The target is sporulation protein YqfC from Halobacteroidaceae.

Target sequence: MSQDREFIEELKNKFAELFEMPKDTVLDAPRISMVGNMELTLENHRGIIEYTEDQVRIRINSGQVVISGAELIIADLTKQTVNIKGQIIDISFKF

Starting nanobody, numbered sequentially along the chain: QVQLVESGGGLVQAGGSLRLSCAASGFTVRNVATYWYRQAPGKEREWVAAIEALSDNTEYADSVKGRFTISRDNAKNTVYLQMNSLKPEDTAVYYCYVDKNGDYWGQGTQVTVSA

Predicted complex (target, then binder):
């Protein structure tokens, strides 16, 4: 019944390593800008993990950015940029 | 409530094709990134392919690039893995997986590729 959490975390870590860029290339760090608590733009993301009205989870090179709030909408999404509108209550990072 | 059910596995000759399905319930597949993993006998489970939430952006393990395609049908709430040019080393149990604030795995479907 219980899952092998440590094995699963090792698989996730190996997956994340495959997508990291070497030090000797141009490193594009994630950049967040906001208009108040109503609009957030994240540049240099590595894809959307989960999207709900209450939470948007976004992969970055070092882990995840978790945007929590209400009535969240992804207003624009490109390979490198995501724009989120709504009531943004919390921004957290999981490394 | 969150469930993933794989199907479509079977026995196929080398060079053949199979399409696996991962039927999801309890969430909308368009809104959650979905992954395929596989585990061969005596080996550790390994990542195969990923499709991002919302976009059609996909990623593949080097061993399957150009042969496998992950896709999603939002109307059927199902994610697929199209496997072409199959090799005996593709023999494994294939699992679909999502991280919805927790690890959710399907039961797996067996793929056996004979010479």
């Amino acid at each position: 019944m219980s899952q092998d959490r440590e094995f699963i975390e090792e698989l996730k870590n190996k997956f994340a390593e495959l997508f990291e860029m070497p030090k000797d290339t141009v490193l594009d760090a994630p950049r967040i800008s906001m208009v108040g608590n109503m609009e957030l733009t994240l540049e240099n993301h590595r894809g959307i993990i989960e999207y709900t009205e209450d939470q948007v989870r976004i992969r970055i090179n070092s882990g995840q950015v978790v945007i929590s709030g209400a009535e969240l909408i992804i207003a624009d999404l490109t390979k490198q940029t995501v724009n989120i509108k709504g009531q943004i209550i919390d921004i957290s990072f999981k490394f | 409530q969150v469930q993933l059910v794989e199907s479509g596995g079977g026995l196929v000759q080398a060079g053949g094709s199979l399409r696996l399905s991962c039927a999801a319930s309890g969430f909308t597949v368009r809104n959650v990134a979905t992954y395929w993993y596989r585990q061969a006998p005596g080996k550790e489970r390994e990542w195969v392919a990923a499709i991002e939430a919302l976009s059609d952006n996909t990623e593949y393990a080097d061993s399957v690039k150009g042969r496998f395609t992950i896709s999603r049908d939002n109307a059927k709430n199902t994610v697929y893995l199209q496997m072409n040019s199959l090799k005996p080393e593709d023999t494994a149990v294939y699992y679909c997986y999502v991280d919805k604030n927790g690890d959710y795995w399907g039961q797996g479907t067996q793929v056996t590729v004979s010479a």

All structures and binding outcomes here are computed, and none has been measured.

## Design 1

Problem: Is the nanobody predicted to bind better with N31V?

Solution: No, about the same. In CDR1, both asparagine and valine rest against target Y51 and share a backbone hydrogen bond with it, which needs no particular side chain. The starting design remains the current lead.

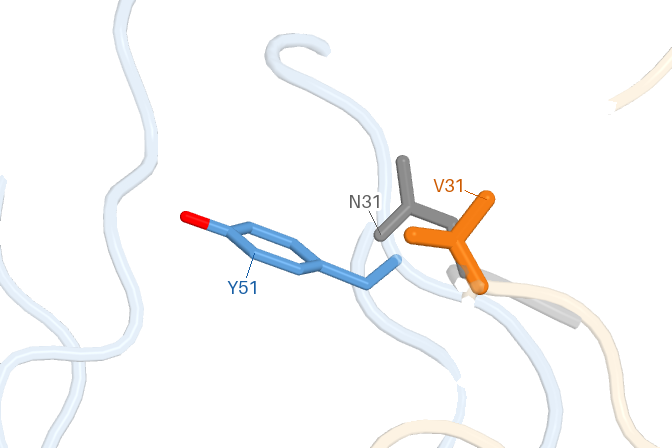
N31V beside target Y51, with the old side chain gray, the new one orange and target residues blue. Only one of the repeated predictions is pictured each time, with dashes for its possible hydrogen bonds; the text follows the consensus of the predictions, so the two can differ.

## Design 2

Problem: Is predicted binding lower or higher after N31L, D99A and D103E?

Solution: Lower. In CDR3, alanine keeps the backbone hydrogen bond to target R57 but loses the salt bridge, a plausible cost. L31 also stops packing against target Y51, while position 103 has no stable contact either way.

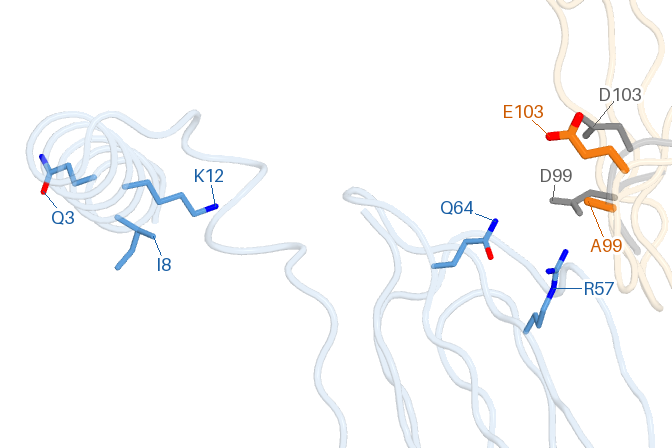
D99A and D103E, with target residues including K12, R57 and Q64.

## Design 3

Problem: Is the N101T, D103Y variant modelled as better, worse or the same as the current lead?

Solution: Worse. In CDR3, T101 keeps a hydrogen bond to target Q55 and adds a backbone one to target E50, while Y103 finds no lasting partner. These contacts don't explain the decline.

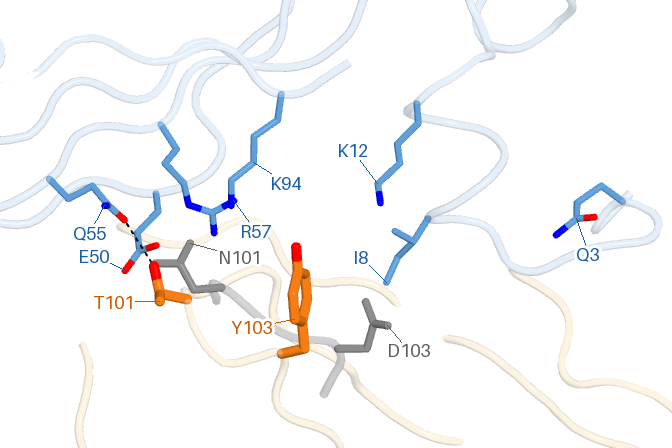
N101T and D103Y, with target residues including E50 and Q55.

## Design 4

Problem: Should V32Y with N57D be avoided?

Solution: No, the pair boosts predicted binding. In CDR1, valine only grazes the target, whereas the longer tyrosine lies against target E50 and hydrogen bonds to it. In CDR2, aspartate turns a faint contact with target K79 into a salt bridge. Binder E52 also gains a bridge to target R59, while binder K100 loses its bridge to target E50. Either substitution could be responsible, and both enter the current lead.

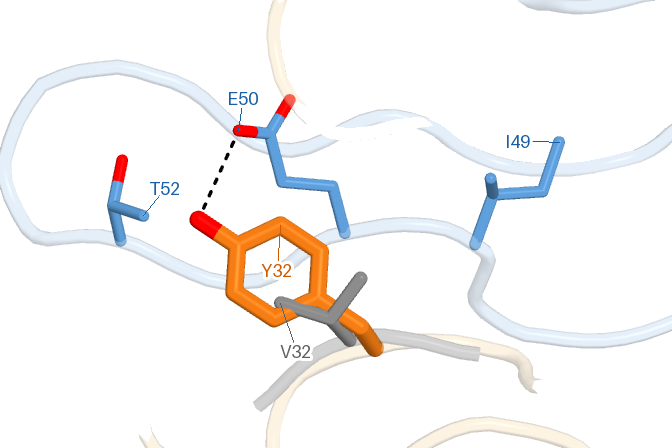
V32Y with target I49, E50 and T52.

## Design 5

Problem: Do S55R, D57G and Y97P improve predicted binding?

Solution: No, it is far worse. Binder R55 reaches target L77 and K79, but glycine gives up the K79 salt bridge, leaving two positive residues together. P97, at the base of CDR3, trades target K12 for I8 and L11, and the binder shifts. Lost charge pairing or proline's backbone constraint may be to blame.

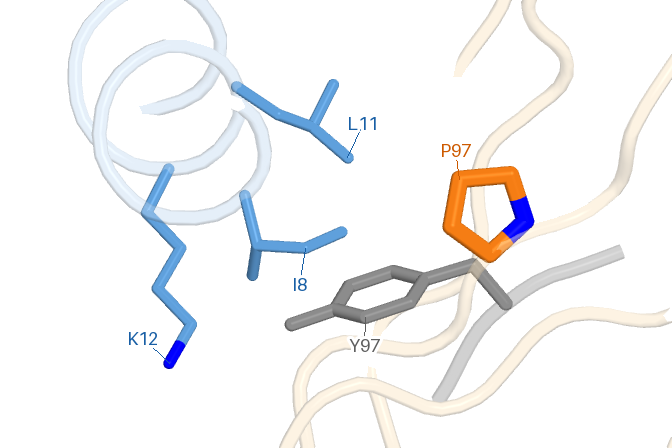
Y97P with target I8, L11 and K12.

## Design 6

Problem: Do Y32V and D99L lower or raise predicted binding?

Solution: They lower it sharply, and no reliable binding arrangement emerges. Valine cannot supply tyrosine's hydrogen bond to target E50, and leucine cannot replace aspartate's salt bridges to target K12 and R57. Losing both polar anchors is a likely cause.

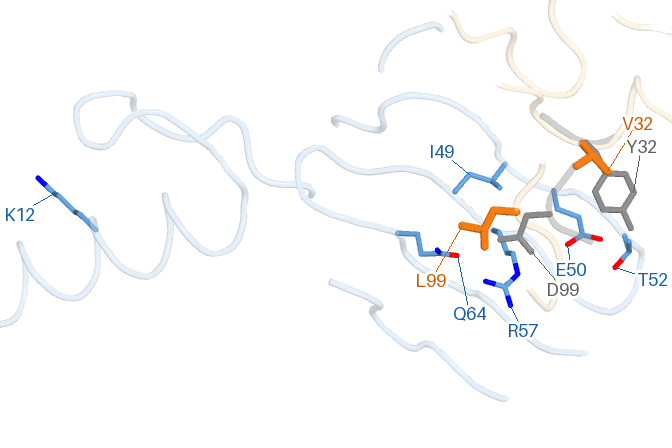
D99L and Y32V, with target residues including K12, E50 and R57.

## Design 7

Problem: Is the variant with Y32K, L54Y and S55G predicted to be better, worse or the same?

Solution: Far worse. Lysine replaces the ring on target E50, a bulkier tyrosine replaces the CDR2 leucine nestled against target I48, Y51 and L77, and glycine loosens the loop. The modelled placement is too uncertain to reveal new contacts or single out a cause.

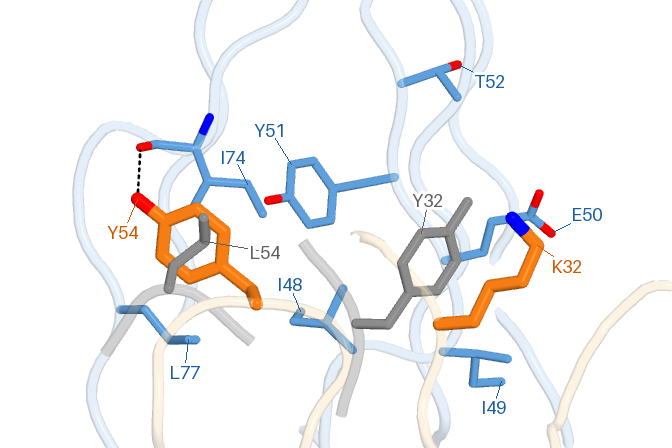
L54Y and Y32K, with target residues including I48, E50, Y51 and L77.

## Design 8

Problem: Should E52Y be avoided?

Solution: No, predicted binding improves. This CDR2 glutamate touches target G47 and forms a salt bridge with target R59. Tyrosine spreads across G47, I48 and R59, hydrogen bonding to the arginine. The binder shifts and sheds some other contacts, so the ring's broader coverage seems to outweigh those losses. E52Y joins the current lead.

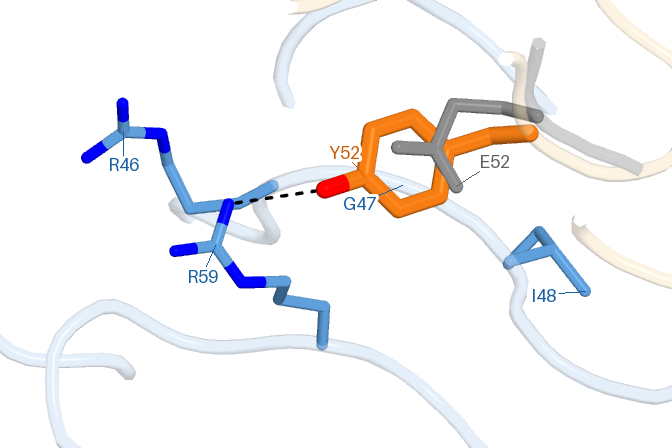
E52Y with target R46, G47, I48 and R59.

## Design 9

Problem: Is the nanobody expected to bind better with Y32N, Y52G and D57E?

Solution: No, far worse. N32 and G52 merely brush the surfaces the tyrosines covered, and binder E57 touches target K79 without a salt bridge. The binder moves, probably because three useful contacts weaken together.

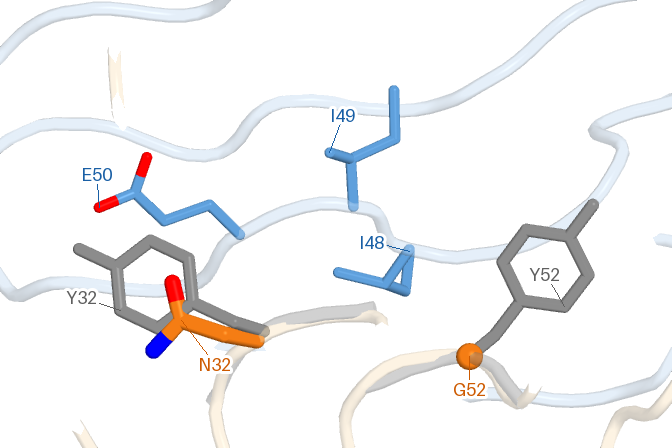
Y52G and Y32N with target I48, I49 and E50, the old binder overlaid on the new pose.

## Design 10

Problem: Is computed binding lower or higher after Y52P and D99Y?

Solution: Much lower. Proline hardly reaches target G47 and I48 and loses target R59. Y99 still hydrogen bonds to target R57 but has no charge to pair with it. As the binder shifts, its Y32 also loses the hydrogen bond to target E50.

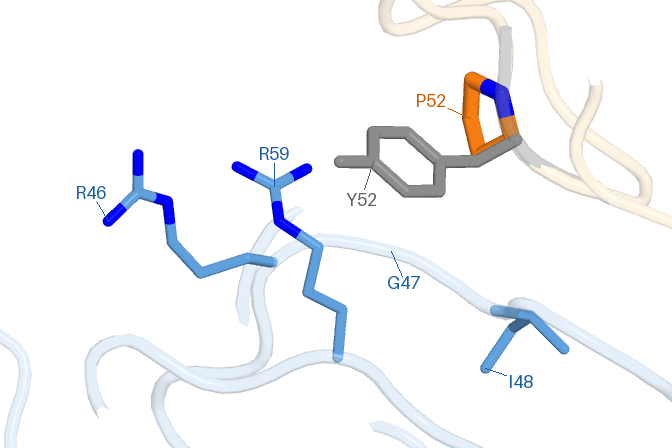
Y52P with target R46, G47, I48 and R59.

## Design 11

Problem: Do predictions rate A33I, Y52M and D99E as better, worse or the same?

Solution: Far worse. I33 in CDR1 keeps its hold on target I49, and E99 keeps the bridge to target R57. Methionine, however, loses target I48 and the hydrogen bond to target R59, and the shifted binder loses its Y32 hydrogen bond. The missing ring or extra bulk at 33 may be responsible.

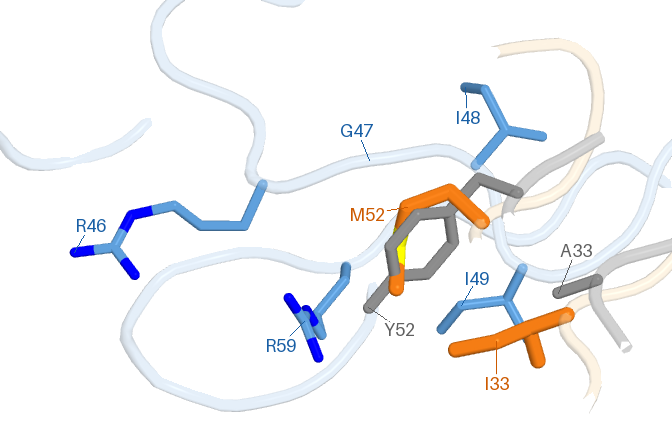
Y52M and A33I, with target residues including G47, I48, I49 and R59.

## Design 12

Problem: Should L54T with E59W be avoided?

Solution: Yes, predicted binding drops steeply. The shorter, more polar threonine keeps target Y51 but loses target L77. Tryptophan removes the salt bridge between binder E59 in CDR2 and target R59, and makes no steady contact instead. Both losses may contribute as the binder moves.

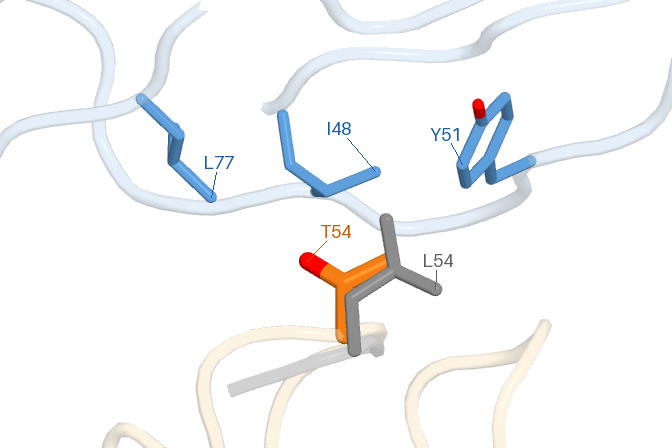
L54T with target I48, Y51 and L77, the old binder overlaid on the new pose.

## Design 13

Problem: Does modelled binding improve with Y32V, Y35N and E59H?

Solution: No, it worsens. The binder shifts, bringing its N35 in CDR1 against target F15 and its H59 against target F19. These contacts apparently cannot repay the loss of tyrosine's grip on target E50 and the bridge to target R59.

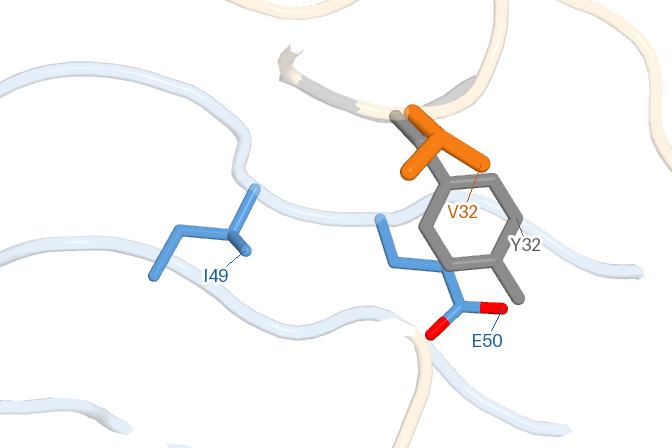
Y32V with target I49 and E50, the old binder overlaid on the new pose.

## Design 14

Problem: Is predicted binding lower or higher with A33S, Y52N and L54W?

Solution: Lower. In a shifted pose, serine adds hydrogen bonds to target R59 and the target I48 backbone. Asparagine keeps a bond to that arginine but loses the ring's packing, and tryptophan loses target L77. Extra hydrogen bonds seem a poor trade for close fit here.

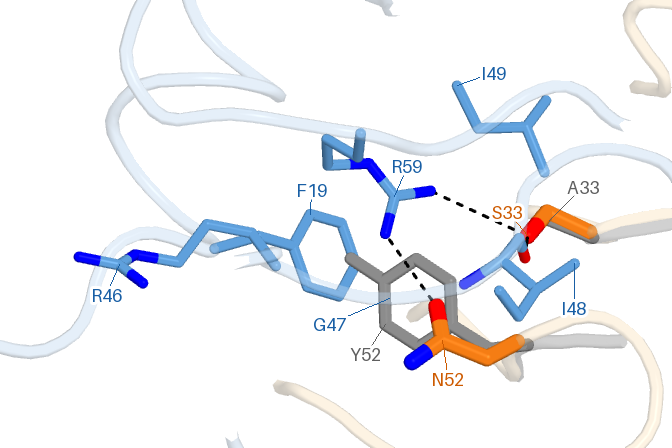
Y52N and A33S with target residues including I48, I49 and R59, the old binder overlaid on the new pose.

## Design 15

Problem: Is the Y32R, D99G, K100R variant expected to be better, worse or the same?

Solution: Far worse. R32 forms a salt bridge with target E50, but G99 loses target R57 entirely, neighboring R100 scarcely makes contact, and the binder moves. The new bridge apparently cannot make up for the lost CDR3 anchor.

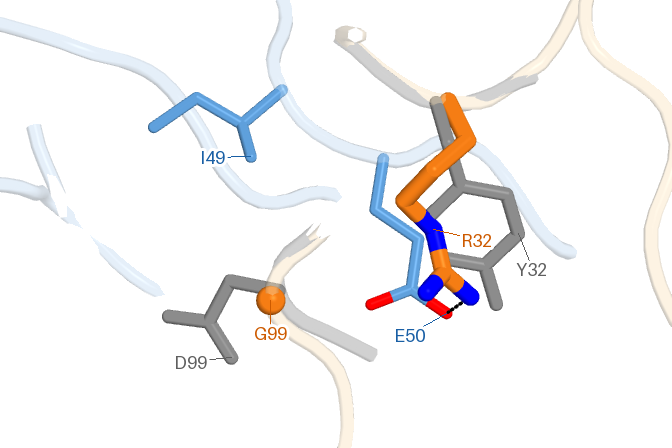
Y32R and D99G with target I49 and E50, the old binder overlaid on the new pose.

## Design 16

Problem: Should Y32V with Y52E be avoided?

Solution: Yes, predicted binding drops. Both positions revert to their starting residues, and salt bridges return from binder E52 to target R59 and binder K100 to target E50. The two rings appear to be worth more than these charge pairs.

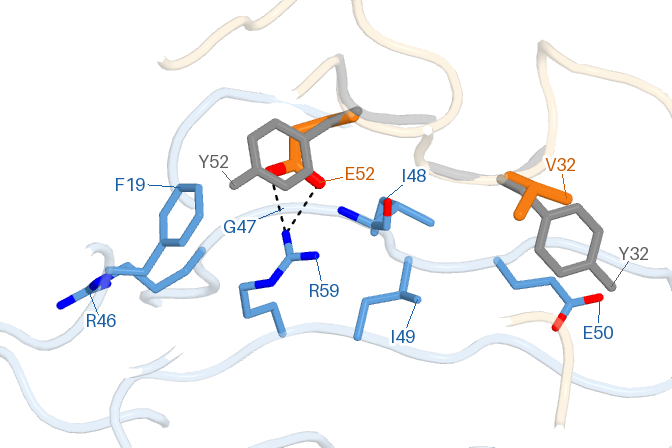
Y52E and Y32V with target residues including G47, I48, E50 and R59, the old binder overlaid on the new pose.

## Design 17

Problem: Is the nanobody predicted to bind better with N31Y?

Solution: No, about the same. Tyrosine keeps the backbone hydrogen bond to target Y51 and adds packing against it, but the current lead stays unchanged.

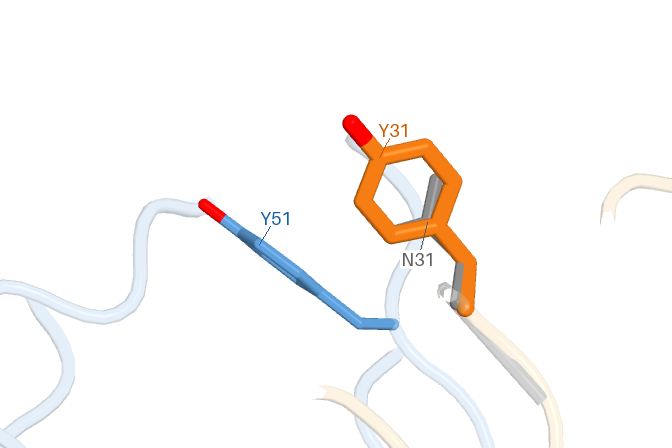
N31Y beside target Y51.

## Design 18

Problem: Is computed binding lower or higher after N31Y, Y35D and D99E?

Solution: Higher, and all three are kept. Y31 packs against target Y51, while D35 gives up a marginal contact with target I49. Glutamate, one carbon longer than aspartate, holds target R57 and also reaches target K94 with a salt bridge and Q64 with a hydrogen bond. Binder Y52 gains target R46. N31Y alone is neutral, so D99E is a plausible driver, but it is never separated from Y35D and does not rescue design 11.

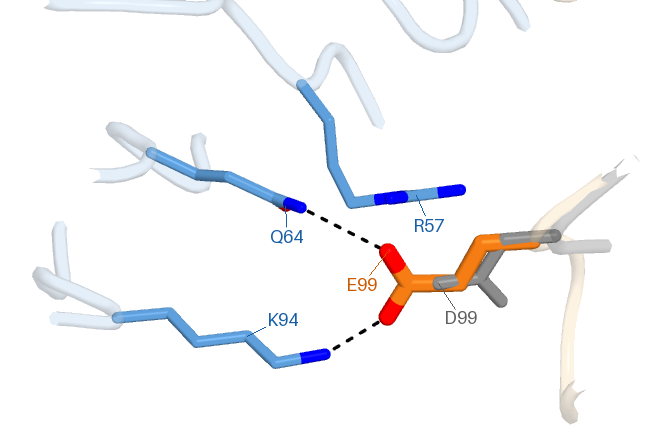
D99E with target R57, Q64 and K94.

## What the target wants

Design 18 is the overall best, carrying N31Y, V32Y, Y35D, E52Y, N57D and D99E. It has a confidently modelled interface and is predicted to bind far better than the start.

Final sequence: QVQLVESGGGLVQAGGSLRLSCAASGFTVRYYATDWYRQAPGKEREWVAAIYALSDDTEYADSVKGRFTISRDNAKNTVYLQMNSLKPEDTAVYYCYVEKNGDYWGQGTQVTVSA

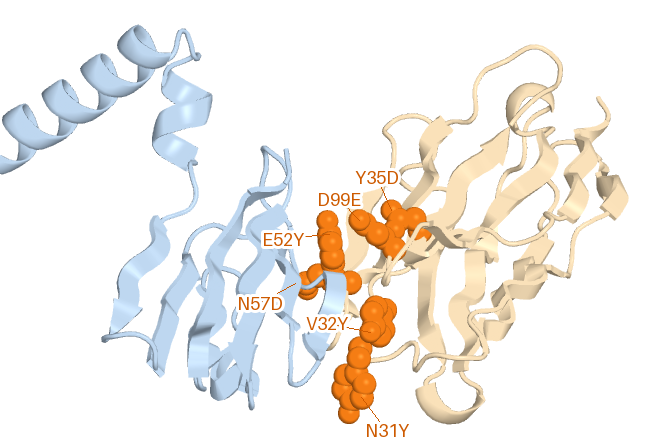
The final complex, with the target pale blue, the binder pale orange and side chains that differ from the start as orange spheres.

The predictions favor a binder whose backbone at 31, 33 and 53 pairs with target Y51, I49 and I48. Position 31 tolerates asparagine, valine or tyrosine. Around that pairing, they favor tyrosine at 32 against target E50, tyrosine at 52 across target R46 to I48 and R59, and leucine at 54 against target Y51 and L77.

They also favor acidic side chains facing the target's positive ones: binder D57 at target K79, binder E59 at target R46, and binder E99 at target R57 and K94.

They disfavor replacing the tyrosines at 32 or 52, swapping out L54, or removing those acidic charges. Only E52Y improves predicted binding in a test on its own, so the other preferences are inferred from combined substitutions.